# Designing a minibinder against a Thermodesulfovibrio rhodanese domain

This site on a rhodanese domain-containing protein from Thermodesulfovibrio poses a mixed chemical problem: a binder must cover greasy methionines while satisfying the charged side chains around them. Every verdict on binding below comes from a prediction, and the structures are likewise computed rather than measured.

Target sequence: MLDPDLGTIMVEEFKKITGKIPPNMIILDVRDSEKTQMGIIKGAKNIPVNELKDRLNELPKDKEIVVHCATGMRAEMAYNILKEAGYNVKFLDAIIQIKKGGKYTITEN

Starting 85-residue minibinder: EEELERVIEALVAIMLYFYRNNPENSRIIERWALRLLDRFKRIHGPELNIPEVYYQILREVERYLREEPYPDVVYNEDDIVDILQ

Folding the sequences together gives this model.
Amino acid sequence: MLDPDLGTIMVEEFKKITGKIPPNMIILDVRDSEKTQMGIIKGAKNIPVNELKDRLNELPKDKEIVVHCATGMRAEMAYNILKEAGYNVKFLDAIIQIKKGGKYTITEN
Amino acid sequence: EEELERVIEALVAIMLYFYRNNPENSRIIERWALRLLDRFKRIHGPELNIPEVYYQILREVERYLREEPYPDVVYNEDDIVDILQ
């Protein structure tokens, strides 16, 4: 069971923001980069979770970062890294399968 | 059954990968393994004994770490996504 104090984003809000990413938000995909060749959400930035600590300077601190992976597990790891570094962050606690063109199917955990 | 075996193998590989490469995340990985097994039980059948399957996963991970402490481990979560969606 996830800690209720974790900053998750609701699936319905995630669907809304991925349709047109607000200018004050970043979608961060923390899957391995080879997975993004088969599909990435349009406008999302990919930083694999194992590279994130070394690549924090690529992320703006004045925007809300919404993190996802495929199952939520790596997204929680990334959330912890970003939260400790002072970022405004939430993560997707859902199973998501991203297809060519950035369309996806999504199911809450 | 075959789907459960594929989920188990994927979780073993995931745990091996992160124990070797990001051991500070071990508690997160263990909690997620339990969460994903619980999801499997919800989707595919009430006969799953989650503690027993989880201990099977842990024993497999521990055995690999004892026998092959430094092999390069890759994991693929596609089976988890396909089976648990």

Each candidate alters the parent sequence, meaning the best design so far.

1. With methionine in place of binder Asn22, tyrosine in place of Asn25 and glutamate in place of Asp82, predicted binding is stronger than at the start. In the loop after helix 1, Met22 rests against target Val49, Asn50 and Met77, where asparagine only grazed Asn50. Tyr25 keeps target Met77 and adds Ile81, while Glu82 gives up a hydrogen bond to target Gln97. Better hydrophobic coverage probably helps, though no swap is isolated. This becomes the parent sequence.

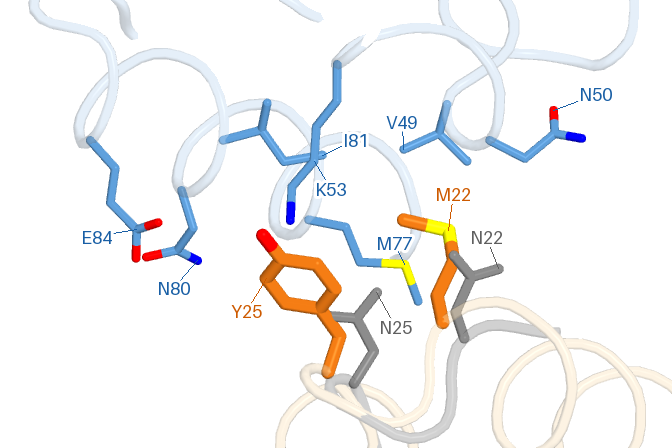
Tyr25 and Met22 near target Val49, Met77 and Ile81, with old side chains gray, new ones orange and target residues blue. The close-ups each come from a single predicted structure, whose polar contacts are dashed; the text follows the consensus of the predictions, so the two can differ.

2. Histidine in place of Met22, phenylalanine in place of Arg39 and aspartate in place of Glu77 greatly weaken the modelled association. His22 loses methionine's packing, and Phe39, in helix 2, cannot hydrogen-bond to the target's Glu108 backbone. Either loss could matter; Asp77 retains the salt bridge to target Arg74.

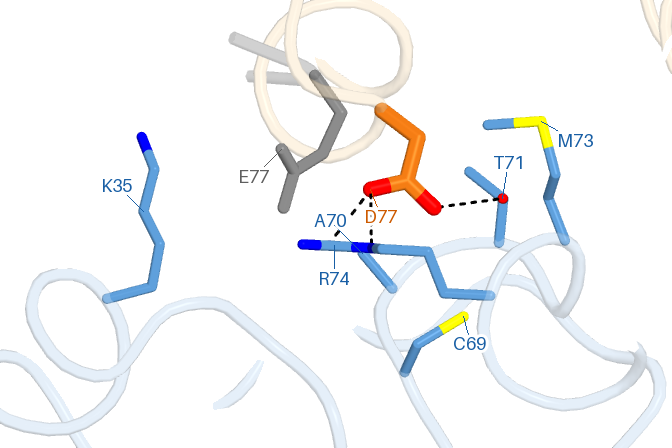
Aspartate in place of Glu77, near target Thr71, Met73 and Arg74.

3. Leucine in place of Tyr25: a large predicted impairment. Leucine still touches target Met77 but misses Ile81, and binder Met22 loses target Val49. The ring's longer reach appears important.

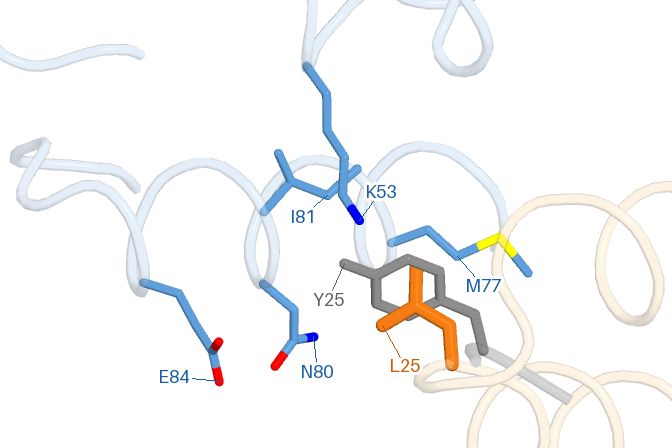
Leucine in place of Tyr25, near target Met77 and Ile81.

4. With phenylalanine in place of Tyr17, lysine in place of Arg39 and glutamine in place of Glu77, computed binding is weaker. Lys39 preserves arginine's contacts, so the likelier costs are Tyr17's hydrogen bond to target Asn50 and Glu77's salt bridge to target Arg74.

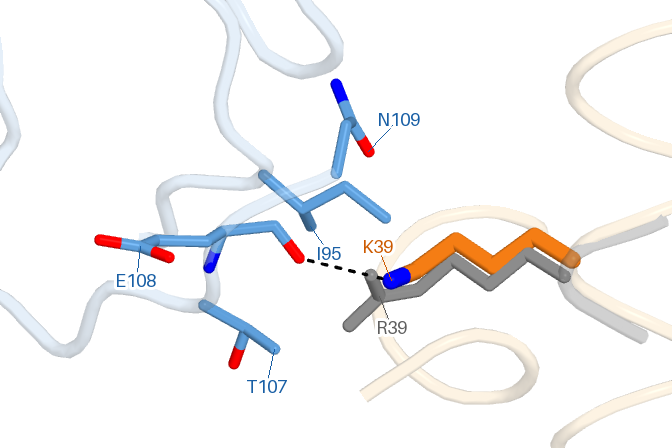
Lysine in place of Arg39, near target Ile95 and Glu108.

5. Valine in place of Tyr25, glutamine in place of binder Arg31 and lysine in place of Arg39 sharply weaken the predicted association. Lys39 again keeps its contacts, but Val25 misses target Ile81, echoing leucine. Gln31 releases target Glu76, and binder Arg35 leaves target Asp93 to pair with it.

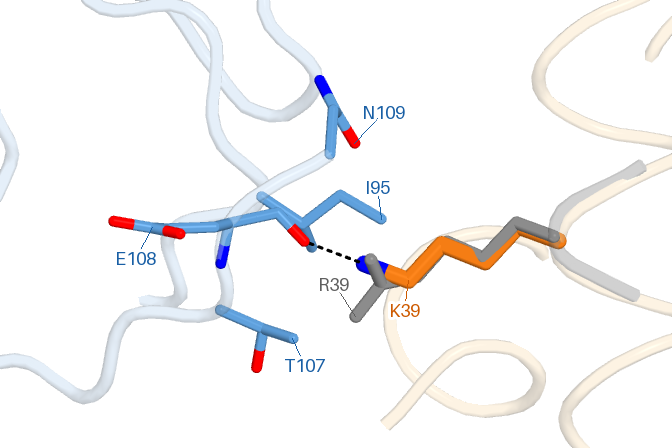
Lysine in place of Arg39, near target Ile95, Thr107 and Glu108.

6. Glutamine in place of Arg39, glutamate in place of Asp78 and serine in place of Val81: an expected impairment. In helix 4, Glu78 adds a salt bridge to target Arg74, yet positions 39 and 81 both stop covering target Ile95. Exposing that nonpolar side chain may outweigh the gain.

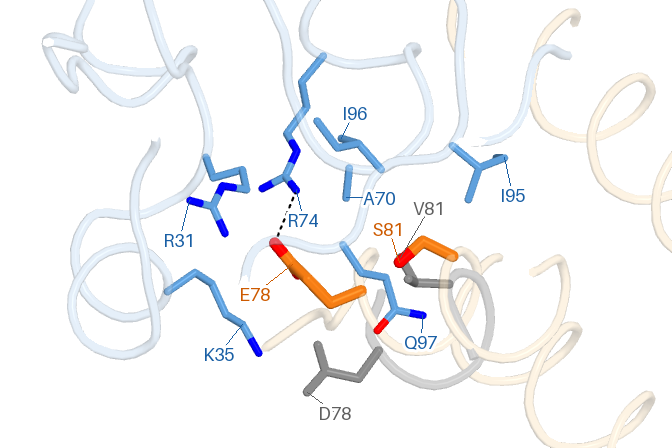
Ser81 and Glu78 near target Lys35, Arg74, Ile95 and Gln97.

7. With isoleucine in place of Phe18, phenylalanine in place of Met22 and glutamate in place of Asp72, predicted binding is much weaker. Ile18, in helix 1, loses target Val49 and Arg74, and Phe22 also misses Val49, plausibly leaving it uncovered. Binder position 72 has no lasting contact either way.

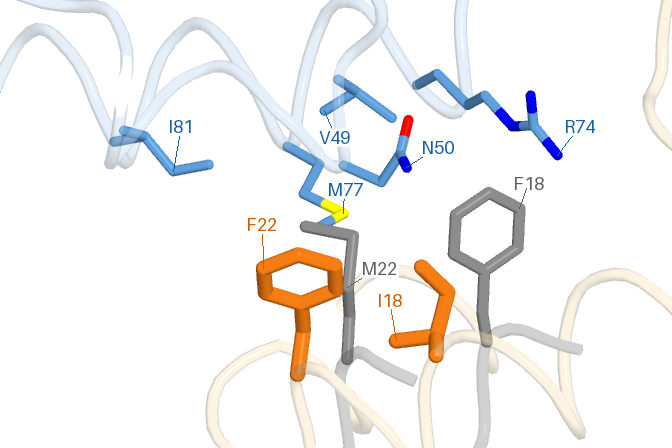
Phe22 and Ile18 near target Val49, Arg74 and Met77.

8. Isoleucine in place of Phe18, leucine in place of Glu24 and valine in place of Ile29 leave the modelled association about unchanged. Ile18 sheds the same contacts as before, Leu24 drops a salt bridge to target Lys53, and Val29 loses target Met77. The contacts do not explain this tolerance, but it casts suspicion on Phe22 in candidate 7. The parent sequence stays.

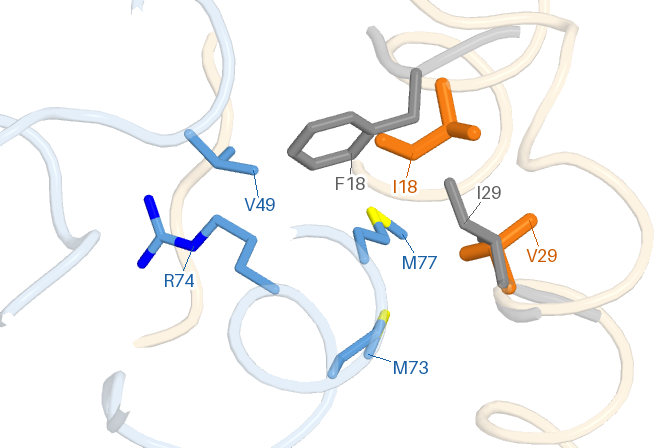
Ile18 and Val29 near target Val49, Met73 and Met77.

9. Threonine in place of Trp32, tyrosine in place of Arg35 and leucine in place of Gln85: a severe predicted impairment. No reliable placement emerges, so new contacts are unknown. In the parent sequence, Trp32 covers target Thr71 through Met73, Arg35 pairs with target Asp93, and Gln85 hydrogen-bonds to target Gln97 and Thr105.

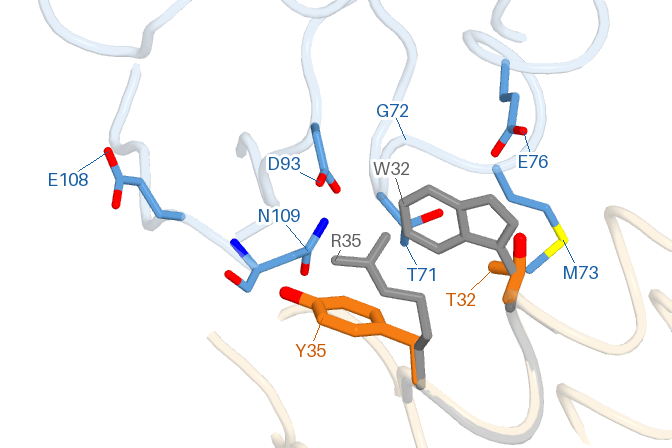
Thr32 and Tyr35, overlaid on the parent's pose, near target Met73, Glu76 and Asp93.

10. With glycine in place of Arg39, glutamate in place of Asn76 and valine in place of Ile80, computed binding is far weaker. Glycine abandons target Ile95 and Glu108 and may loosen helix 2. The new glutamate sits near target Asp32, suggesting repulsion. Binder position 80 has little contact to lose.

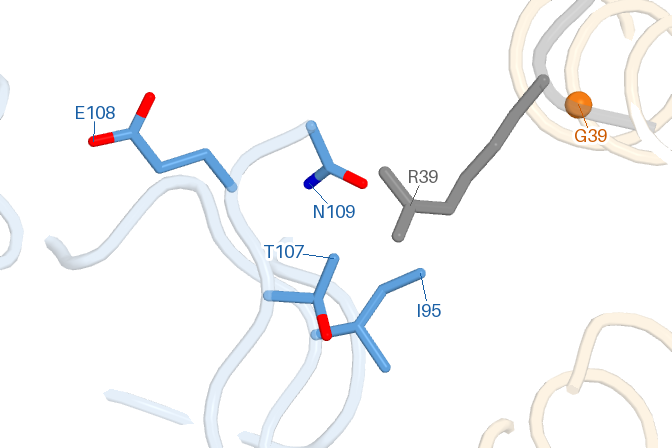
Glycine in place of Arg39, near target Ile95 and Glu108.

11. Aspartate in place of Glu24, asparagine in place of Ile80 and serine in place of Val81 greatly weaken the predicted association. Asp24 loses target Lys53, Ser81 loses target Ile95 and Gln97, and the binder shifts. Making this stretch of helix 4 polar may unseat it.

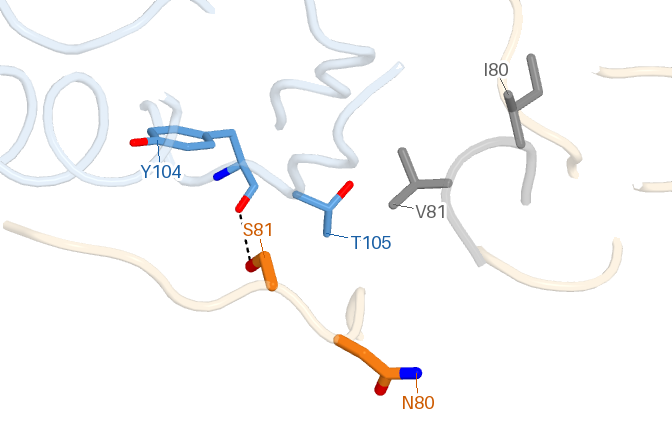
Ser81 and binder Asn80 near target Tyr104 and Thr105, with the parent overlaid on the candidate's pose.

12. Alanine in place of both Arg39 and Asp78, with proline in place of Asn76: a large expected impairment. Ala39 reaches neither Ile95 nor Glu108 on the target, and the other swaps remove a salt bridge and a hydrogen bond to target Lys35. Their separate costs are unknown.

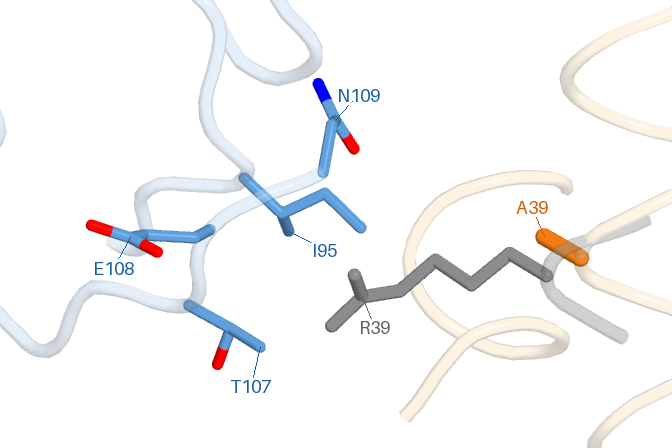
Alanine in place of Arg39, near target Ile95 and Glu108.

13. With proline in place of Ile14, glutamine in place of Leu36 and arginine in place of Gln85, modelled binding is much weaker. The binder cannot be positioned with confidence. Ile14 normally leans on target Met73, and proline may disrupt helix 1, though the other swaps could contribute.

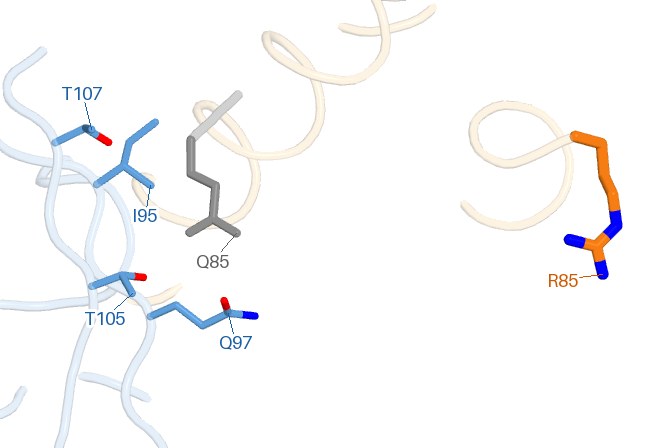
Arg85, overlaid on the parent's pose, near target Gln97 and Thr105.

14. Relative to the parent sequence, tyrosine in place of Trp32 strengthens the predicted association. Both rings, projecting from helix 2, cover target Gly72 and Met73 and hydrogen-bond to Glu76. Tyrosine gives up target Thr71 and Asn109 but adds hydrogen bonds to Asp93 and the Gly72 backbone. Its hydroxyl, able to donate and accept, seems suited to this polar rim. This becomes the parent sequence.

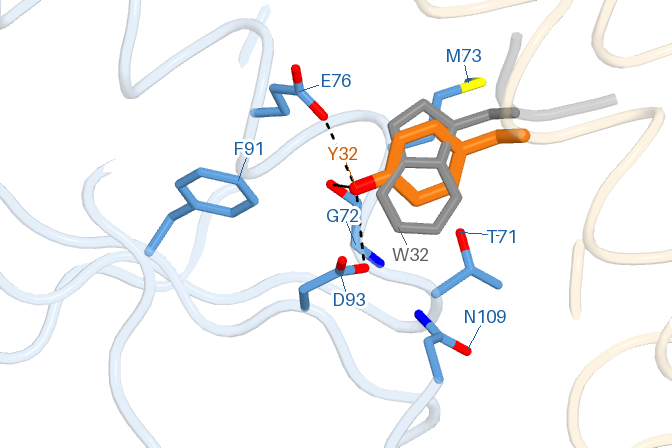
Tyrosine in place of Trp32, near target Gly72, Glu76 and Asp93.

15. Asparagine in place of Phe18, lysine in place of Arg35 and glutamate in place of Asp78: a large predicted impairment. The lysine keeps target Asp93, and Glu78 pairs with target Arg31 and Arg74, but Asn18 loses the ring's packing and the binder shifts. Position 18 may tolerate shrinking better than turning polar.

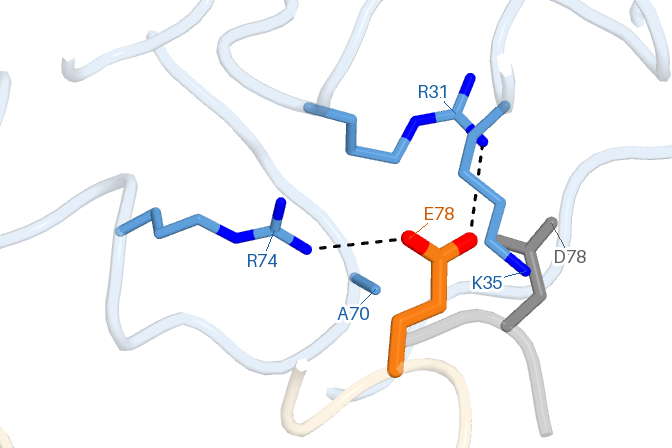
Glu78 near target Arg31, Lys35 and Arg74, with the parent overlaid on the candidate's pose.

16. With isoleucine in place of Tyr25, computed binding is far weaker. Like leucine and valine, it touches target Met77 without reaching Ile81; binder Met22 also loses Met77. Hydrophobicity alone appears insufficient here.

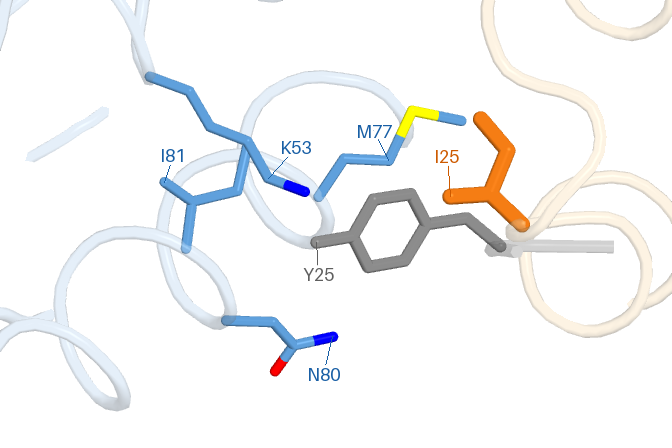
Isoleucine in place of Tyr25, near target Met77 and Ile81.

17. Leucine in place of Met22, tryptophan in place of Arg39 and alanine in place of Ile80 greatly weaken the predicted association. The complex is too uncertain to supply an explanation, although the swaps replace residues that engage target Val49, Met77, Ile95 and Glu108.

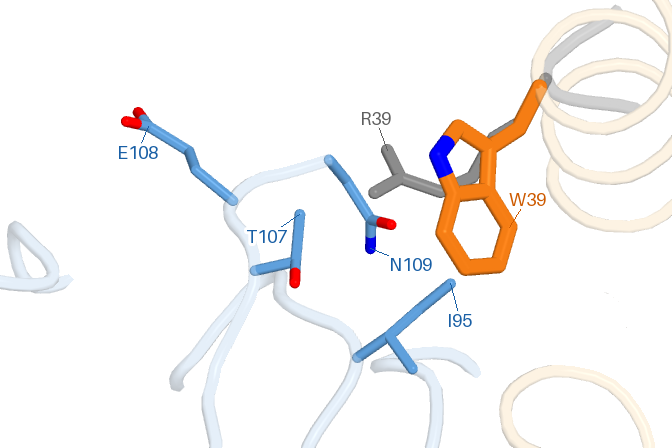
Trp39, overlaid on the parent's pose, near target Ile95, Thr107 and Glu108.

The best design is candidate 14, which carries Met22, Tyr25, Tyr32 and Glu82 and is predicted to bind far better than the start.

Final sequence: EEELERVIEALVAIMLYFYRNMPEYSRIIERYALRLLDRFKRIHGPELNIPEVYYQILREVERYLREEPYPDVVYNEDDIVEILQ

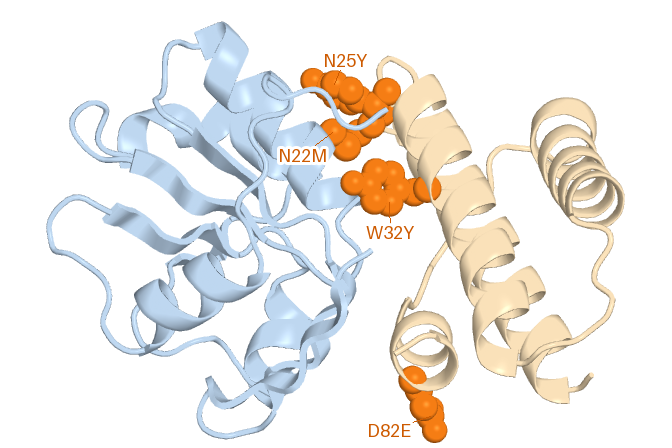
The final complex, with the target pale blue, the binder pale orange and side chains changed from the start as orange spheres.

The predictions favor nonpolar cover over target Val49, Met73, Met77 and Ile81, supplied by binder Ile14, Phe18, Met22, Tyr25, Ile28 and Ile29. Single swaps give the clearest preferences: tyrosine at 25, apparently for reach, and tyrosine at 32, apparently for hydrogen bonding.

Combined swaps suggest, less firmly, keeping binder Arg31 and Arg35 opposite target Glu76 and Asp93, binder Glu77 and Asp78 opposite target Arg74 and Lys35, and binder Arg39 and Val81 over target Ile95. The predictions disfavor branched aliphatic side chains at 25 and, more tentatively, rings at 22, polar residues at 18 or 81, an acid beside target Asp32, and proline or glycine within the contacting helices.